Engineering an antibody Fv against a euryarchaeal nucleotidyltransferase domain

A lone phenylalanine stands out from a helix of the target, the only aromatic residue in a site rich in charged side chains. The target is a polymerase beta nucleotidyltransferase domain-containing protein from Euryarchaeota, and the binder is an antibody Fv. All structures and outcomes here are predicted by computation, and none has been checked in the laboratory.

Target sequence: MDKKRVLESIGFILDGFDEIDLAYVFGSFLKRDDFHDIDLAIHLCREKSPYERFKFSGKVARDLEEGVEPRMEFDVRILNYAPVYFQYEVISNGIVVLERDQENRIDFEAHLISEYLDLKHMYDRLDRAFLARA

Starting design: VH: EVQLVQSGAEVKKPGASVKVSCKASGYTSTSIIIHWVRQAPGQGLEWIGGILLKLGQAIYRRKFQGRVTMTADTSTSTVYMELSSLRSEDTAVYYCARLSAVDSHYWGQGTLVTVSS VL: DVQVTQSPSSLSASVGDRVTITCRSSQSLVDLFGDSLLSWYLHKPGKAPQLLIYEASTRDSGVPDRFSGSGSGTDFTLTISSLQPEDFATYYCMQSYPHPYTFGQGTKVEIK

Predicted starting complex, target first:
Amino acid sequence: MDKKRVLESIGFILDGFDEIDLAYVFGSFLKRDDFHDIDLAIHLCREKSPYERFKFSGKVARDLEEGVEPRMEFDVRILNYAPVYFQYEVISNGIVVLERDQENRIDFEAHLISEYLDLKHMYDRLDRAFLARA
Amino acid sequence: EVQLVQSGAEVKKPGASVKVSCKASGYTSTSIIIHWVRQAPGQGLEWIGGILLKLGQAIYRRKFQGRVTMTADTSTSTVYMELSSLRSEDTAVYYCARLSAVDSHYWGQGTLVTVSS
Amino acid sequence: DVQVTQSPSSLSASVGDRVTITCRSSQSLVDLFGDSLLSWYLHKPGKAPQLLIYEASTRDSGVPDRFSGSGSGTDFTLTISSLQPEDFATYYCMQSYPHPYTFGQGTKVEIK
Repeated sequence: MDKKRVLESIGFILDGFDEIDLAYVFGSFLKRDDFHDIDLAIHLCREKSPYERFKFSGKVARDLEEGVEPRMEFDVRILNYAPVYFQYEVISNGIVVLERDQENRIDFEAHLISEYLDLKHMYDRLDRAFLARA
Repeated sequence: EVQLVQSGAEVKKPGASVKVSCKASGYTSTSIIIHWVRQAPGQGLEWIGGILLKLGQAIYRRKFQGRVTMTADTSTSTVYMELSSLRSEDTAVYYCARLSAVDSHYWGQGTLVTVSS
Repeated sequence: DVQVTQSPSSLSASVGDRVTITCRSSQSLVDLFGDSLLSWYLHKPGKAPQLLIYEASTRDSGVPDRFSGSGSGTDFTLTISSLQPEDFATYYCMQSYPHPYTFGQGTKVEIK
């Protein structure tokens, strides 16, 4: 019950940021009742420099911390610039709290899964080649 | 236990503005979202937007963006919806409502706004 | 915007009849916990809408058990197993997953 209300508030607050087109909650919030922070991954509809990313994620975290009851700390990460393995973990284990276009999310996740599997196959092949030389 | 009590009926001329209040009581948290919904005569229900009481942060249906403003006064637990540049098609009963995605919903009694020349 | 479309727009029925109203969403309404965020309302002139069903199938407190909701994802049904005199009204479905929240156009249930 409380988690659903927290997630509803998160989605409402994030909806106010036009640049966020997709967002996930993941990590310990989903698994435990004694969490201290909420892990949030946001996807942006346009590019940002590293300084702009820092400022934007900080603004999002502050608004969430002020607006969500009970007050909790938010660890906000920008999914666009994260490694493929992290993006895959987020979409596999996270919960969507904002999506502006469901078809766009489905396309994003499908492309990401394909990209992840290509990388995994490559690393598996390299690992076998390394072990065969040993 | 949650009650939503709205301000009384209004009669306005085209081009004017109207501000409807909605006082929330019977809750223990300010982290609640109050929604506004209207029904024009002979029409269905239409969502206008919502406001998070604690922050006064609002979202609006695109159709109303630019004409609607929602505000909150946390000290009195009251939210307001102001609709400007009124037209005859804005004649409707306006409801405030607590529309939780996951549990019971509560509705105000409605406020009739009549726009006539 | 998510469209929800009701069928039929109106129907005539007698007390004791079984009534079925459908609602179809233009996209899935499944939330974070696997619940479908679709509600059913009863609305009579001069009164605020009355919640009957939320999360597609959960009856609100005090709502008679002749009302039931079913469906998941995009296709939903409200069933009134034995229509009573107080059940003649307009019924609405509402989706509450993405903003803007949207209502079906309504189904008027009239006395035959």

HC and LC mark residues of the binder's heavy and light chains, and residues without a prefix belong to the target. Numbering runs sequentially along each chain and follows no antibody scheme.

In the starting model, heavy-chain loops cover F12 and I13 and reach the stretch from E66 to E69, where a helix runs into a loop. CDR-H3 meets K4, R5 and E8, while the light chain contacts K4, L7, D15, I95, V96 and Q102. Each variant is built from and compared with the incumbent, the best design so far.

1. Swapping HC L99I and HC D103I together in CDR-H3 is predicted to destabilize the complex severely. HC L99 only grazes E8, whereas HC D103 forms a salt bridge with R5 that isoleucine cannot make. The lost charge pair is the likelier cause, but the variant cannot be placed reliably on the target, and this comparison does not separate the swaps.

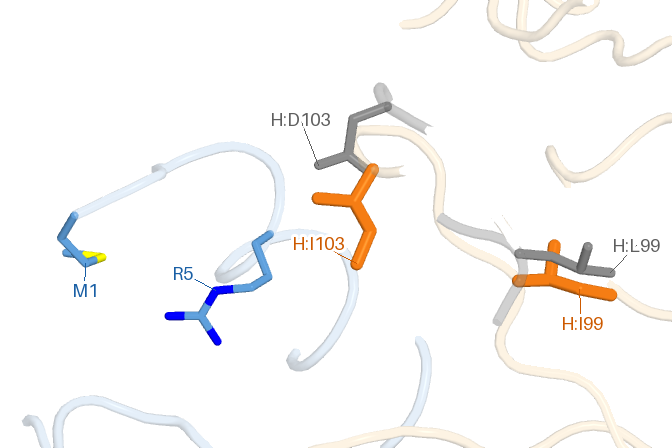
HC D103I and HC L99I are shown near M1 and R5, with old side chains in gray, new ones in orange and target residues in blue. Throughout, dashed lines are the polar contacts of just the one model drawn; the text follows the consensus of the predictions, so the two can differ.

2. With HC I33F in CDR-H1 and LC F33Y in CDR-L1, computed binding goes down. In the incumbent, HC I33 rests against F12, and LC F33 lies on K4 and L7. One swap adds bulk beside the target's ring, and the other brings a hydroxyl to a largely nonpolar contact. Either could be unwelcome, and there is no dependable model of the bound variant to decide between them.

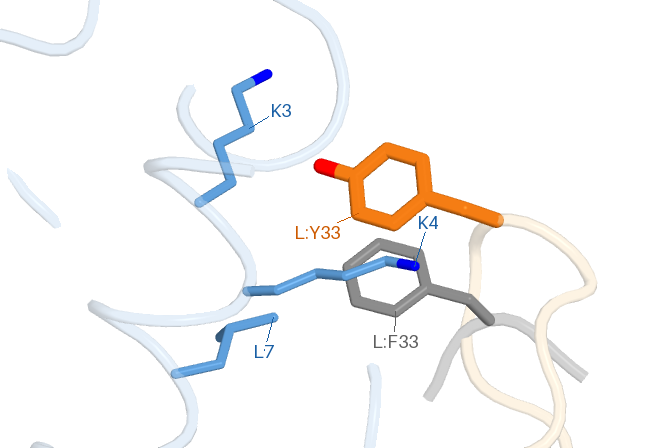
LC F33Y is shown beside K3, K4 and L7.

3. The variant carrying only HC D103I is expected to be a much weaker binder. A hydrocarbon replaces the carboxylate that pairs with R5, and no convincing bound arrangement emerges. This swap is thus enough to produce a loss like that of variant 1, probably because it leaves the arginine without a counter-charge, close to the similarly positive HC R98.

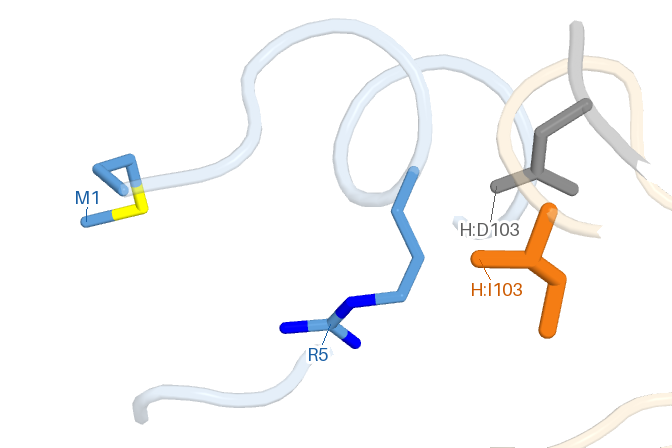
HC D103I is shown with M1 and R5.

4. Computed binding falls sharply when HC I51L in CDR-H2 is combined with LC H99A in CDR-L3. HC I51 makes only glancing contact with F12, and leucine is a conservative replacement. LC H99 hydrogen-bonds to D15, which the methyl group of alanine cannot do. Chemistry points toward the missing histidine, although the swaps are not separated and the variant's position on the target is uncertain.

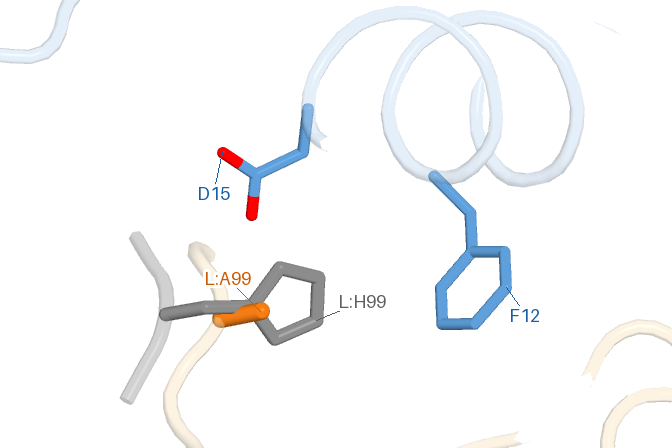
LC H99A is shown next to F12 and D15.

5. HC L52E in CDR-H2 and LC E55Q in CDR-L2 together are predicted to destabilize the complex greatly. HC L52 sits on F12 and I13, where a glutamate would presumably have to shed water with no positive partner to repay the cost. The light-chain swap neutralizes a side chain that forms a salt bridge with K4. The variant has no trustworthy bound structure, and the loss cannot be divided between the swaps.

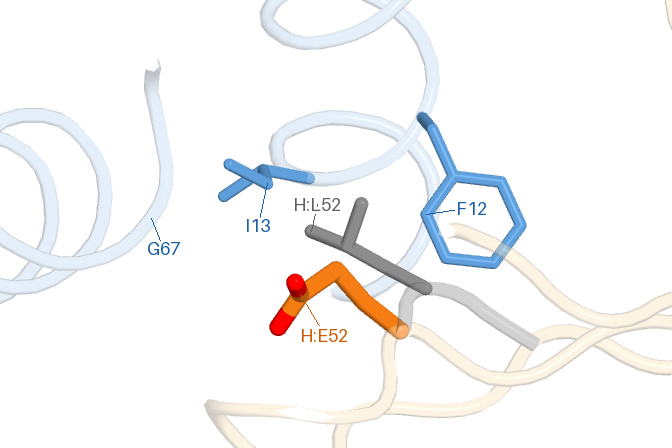
HC L52E is shown among F12, I13 and G67.

6. A single swap in CDR-H1, HC S31N, sends computed binding steeply down. HC S31 hydrogen-bonds to the backbone of G67 and lies against E69, which it also bonds through its own backbone. Asparagine is polar too, but a hydrogen bond depends on distance and angle. The larger amide probably does not fit where the short hydroxyl does, though the modelled complex is too uncertain to show this.

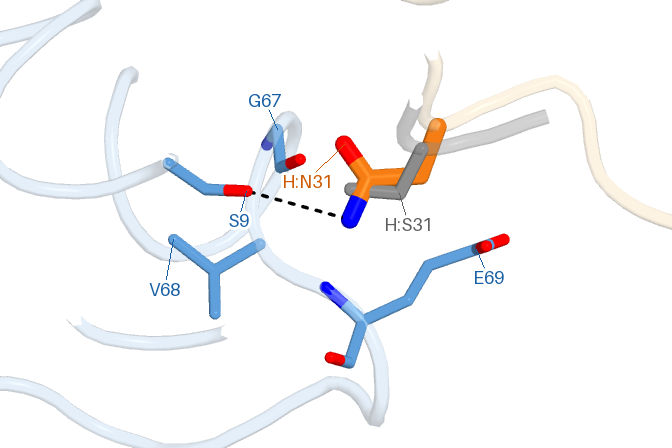
HC S31N is shown with S9, G67, V68 and E69.

7. Combining HC S31Q with HC L99H is expected to give a far weaker binder. Glutamine puts a still longer amide where serine meets G67 and E69, and histidine replaces a leucine that scarcely reaches E8. The new contacts cannot be assigned with confidence. Crowding at HC position 31 would agree with variant 6, but the histidine may also contribute. The starting design is still the incumbent.

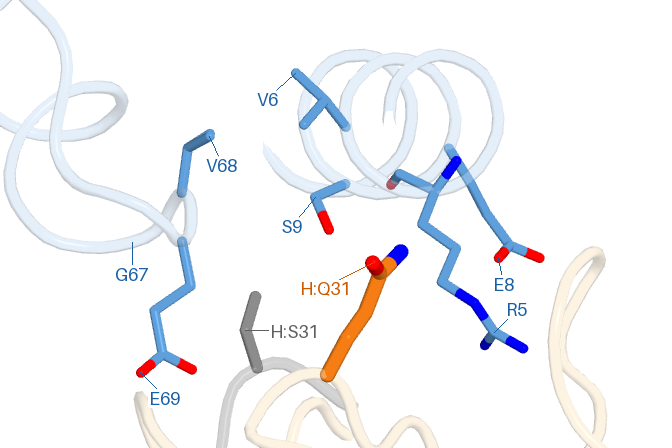
HC S31Q is shown near S9, G67, V68 and E69, with the variant laid onto the incumbent's pose.

8. The pair HC A101K in CDR-H3 and LC P98N in CDR-L3 is predicted to stabilize the complex greatly. HC K101 keeps alanine's backbone hydrogen bond to E8 and also lies against that residue, so its long side chain adds contact, although no salt bridge is seen. LC N98 hydrogen-bonds to the backbone of the strand residue E99, whereas proline has no lasting contact with the target. Next to it, LC Y97 settles against E99 as well. Both swaps plausibly help, and both are carried forward in the new incumbent.

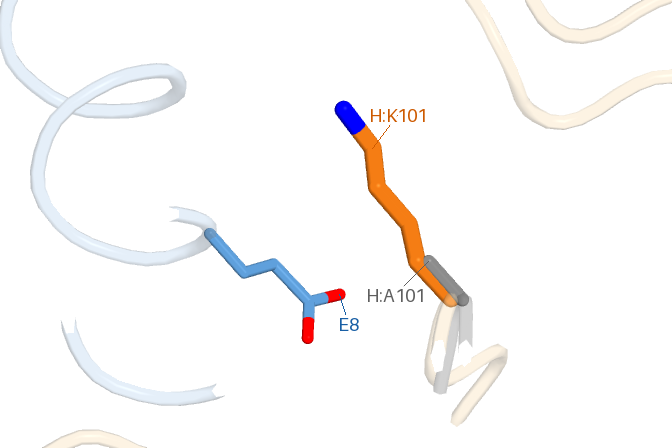
HC A101K is shown alongside E8.

9. Computed binding drops with HC S29K and HC S31Y, both in CDR-H1. HC S29 hydrogen-bonds to E69, but the lysine hardly reaches it, despite their opposite charges. The tyrosine stays against E69 but lacks serine's bond to the G67 backbone. HC T30 also loses its backbone bond to E69, and HC K54 leaves G67. New packing elsewhere, on R5, D15 and G16, does not make up the difference, which suggests that the close fit of this loop is worth more.

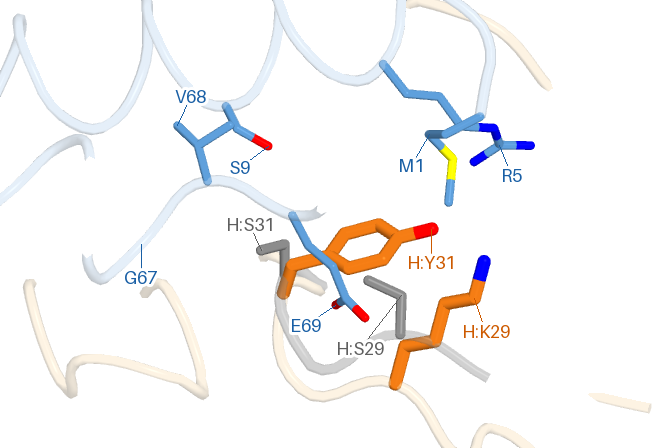
HC S31Y and HC S29K are shown with R5, S9, G67 and E69.

10. HC T30S, also in CDR-H1, leaves computed binding about the same. In the incumbent, threonine hydrogen-bonds to E69 through both backbone and side chain, and serine does likewise. The methyl group that distinguishes them appears dispensable. With no clear gain, the swap is not kept.

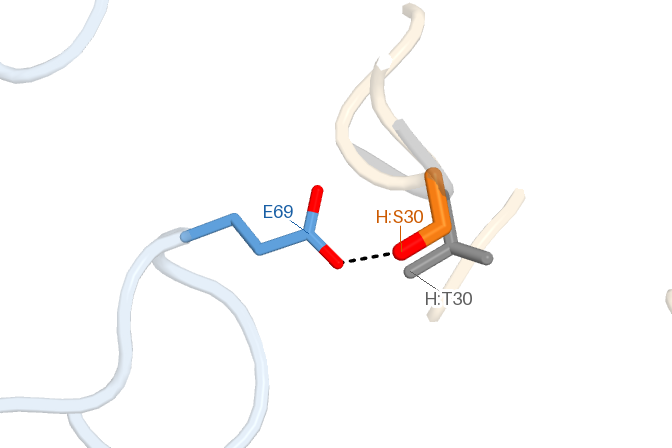
HC T30S is shown beside E69.

11. A variant with HC I33Y in CDR-H1 and HC I59V in CDR-H2 is expected to be a weaker binder. Tyrosine keeps contact with F12 and adds a hydrogen bond to the S9 backbone, while the shorter valine holds on to D15 but no longer reaches F12. HC L52 also parts from F12, and some packing on G67 and E69 is lost as some on R5 and D15 is gained. Poorer coverage of F12 may outweigh the new bond. Both variants with an aromatic residue at HC position 33 fare worse, but each carries a second swap.

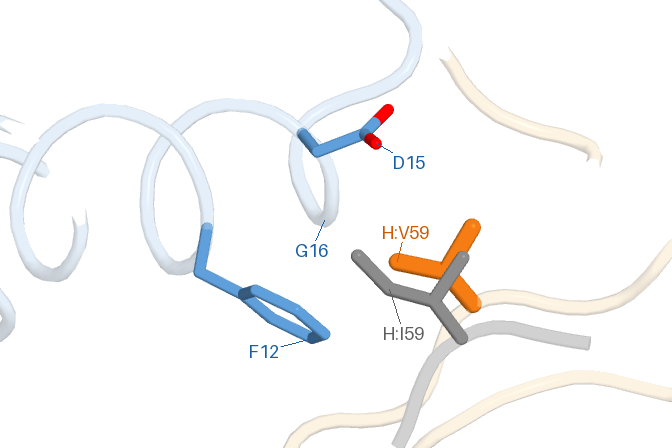
HC I59V is shown with F12, D15 and G16.

12. LC D35Q in CDR-L1 is predicted to leave the complex about as stable as before. Aspartate's salt bridge with K4 disappears, glutamine finds no steady partner, and LC E55 loses its own bridge to K4. These charge pairs may be worth little because water competes well for them. The contrast with HC D103 shows that salt bridges can differ widely in predicted value. The incumbent stands.

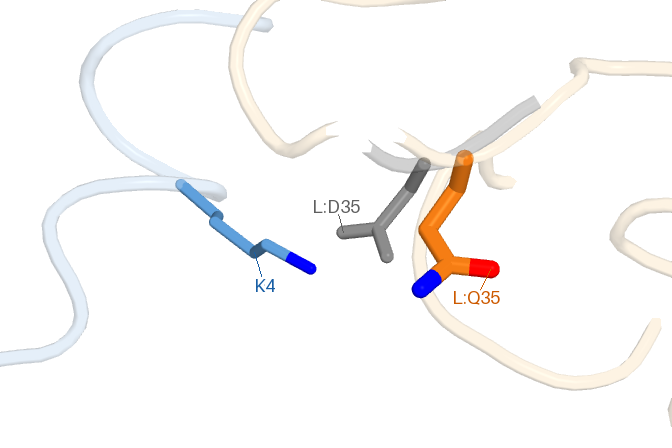
LC D35Q is shown near K4.

13. With LC F33Q in CDR-L1, computed binding holds roughly steady. The ring's contacts with K4 and L7 vanish, and glutamine makes no persistent contact in their place, while LC Y97 gains a hydrogen bond to Q102. Either the ring contributes little or the new bond offsets its removal. The swap is not carried forward.

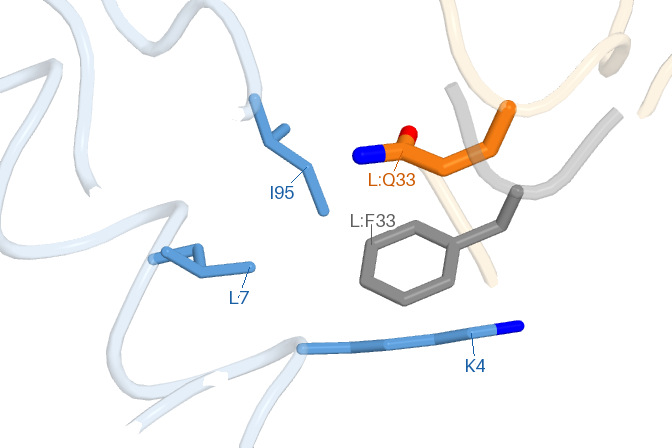
LC F33Q is shown with K4, L7 and I95.

14. Shortening a CDR-L1 side chain with LC L32A is expected to give a stronger binder. Leucine and alanine both rest on the strand residue I95, so the contacts do not explain the gain. One possibility is that the smaller side chain lets the loop lie against the strand with less strain. This variant becomes the incumbent.

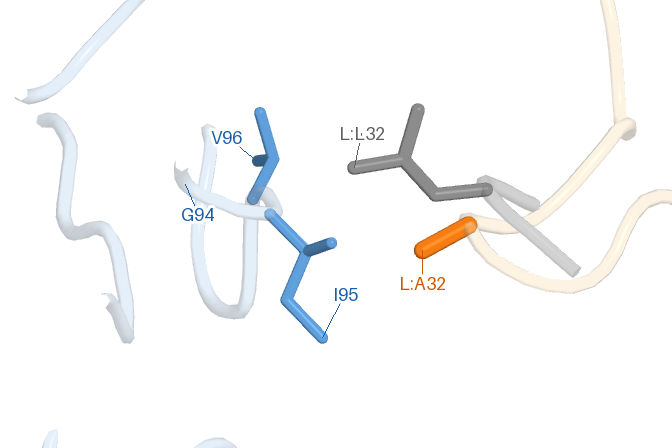
LC L32A is shown beside G94, I95 and V96.

15. HC S29H in CDR-H1 and HC Q57L in CDR-H2 together make little difference to predicted binding. Histidine gives up serine's hydrogen bond to E69 and instead leans on R5 and E69. Leucine retains glutamine's packing on I13 but cannot bond to its backbone. Packing may compensate for the lost polar contacts, or the swaps may offset each other. Neither is kept.

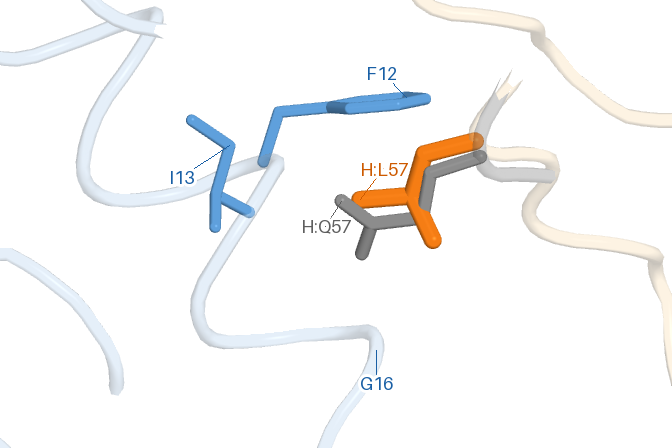
HC Q57L is shown with F12, I13 and G16.

16. The CDR-H3 swap HC S100D is predicted neither to stabilize nor to destabilize the complex appreciably. Serine only brushes E8. Aspartate gains a salt bridge with R5 but also brings its negative charge close to E8, about one helical turn from the arginine. Attraction and repulsion probably cancel, and the incumbent is retained.

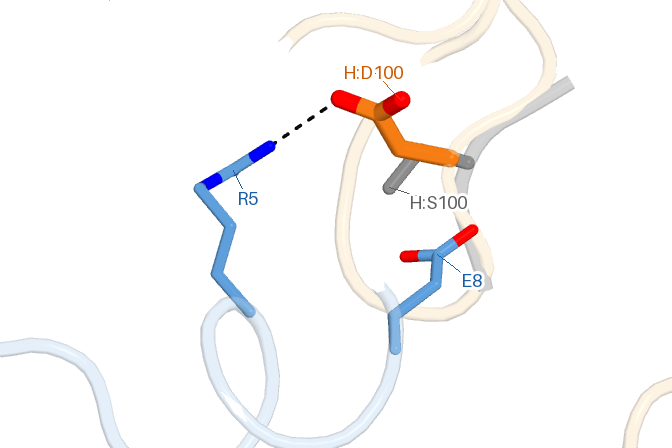
HC S100D is shown with R5 and E8.

17. When HC K101L in CDR-H3 is paired with LC Y97L in CDR-L3, computed binding goes down. HC L101 loses lysine's backbone bond and close packing with E8. LC L97 keeps neither tyrosine's hydrogen bonds to E99 and Q102 nor its packing on E99, and the neighboring LC N98 loses its bond to the E99 backbone. Both regions that gain contact in variant 8 are disturbed, so either swap or both could be responsible. The variant is set aside.

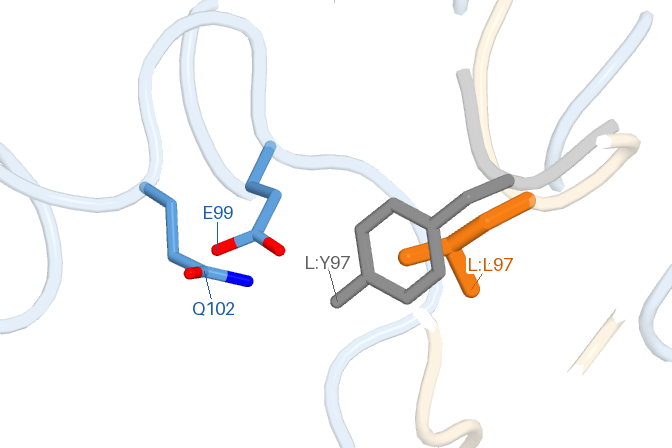
LC Y97L is shown next to E99 and Q102.

The best design overall is variant 14, which carries HC A101K, LC L32A and LC P98N. Its interface is modelled with confidence, and it is expected to be a much stronger binder than the starting design.

Final design: VH: EVQLVQSGAEVKKPGASVKVSCKASGYTSTSIIIHWVRQAPGQGLEWIGGILLKLGQAIYRRKFQGRVTMTADTSTSTVYMELSSLRSEDTAVYYCARLSKVDSHYWGQGTLVTVSS VL: DVQVTQSPSSLSASVGDRVTITCRSSQSLVDAFGDSLLSWYLHKPGKAPQLLIYEASTRDSGVPDRFSGSGSGTDFTLTISSLQPEDFATYYCMQSYNHPYTFGQGTKVEIK

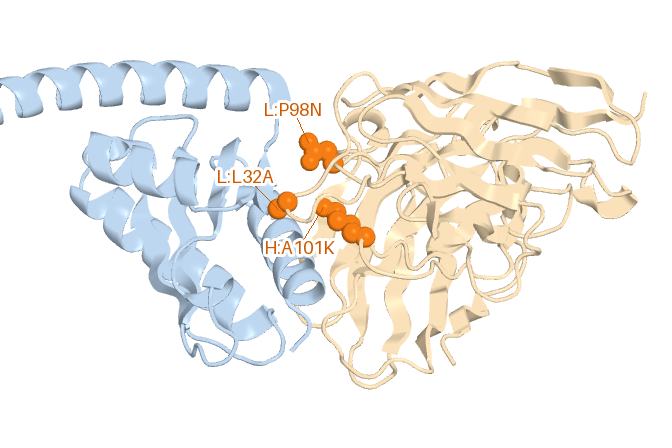
The whole final complex is shown with the target in pale blue, the binder in pale orange and the side chains from HC A101K, LC L32A and LC P98N as orange spheres.

Against this target, the predictions favor an aliphatic cover over F12 and I13, supplied by HC I33, HC L52, HC L55 and HC I59, with well-placed polar groups around it. The clearest preferences, each supported by a single swap, are for the acidic HC D103 opposite R5 and the small, hydroxyl-bearing HC S31 against G67 and E69. A small side chain is also preferred at LC position 32, on I95. Paired swaps give less direct support to lysine at HC position 101 along E8, histidine at LC position 99 beside D15, and the hydrogen-bonding LC Y97 and LC N98 around E99 and Q102.

The predictions leave more freedom at HC positions 30 and 100 and LC positions 33 and 35, and probably at HC positions 29 and 57. They argue against removing the charge of HC D103 or enlarging HC S31. More tentatively, they also argue against introducing a charge, an aromatic ring or a shorter side chain into the aliphatic cover over F12.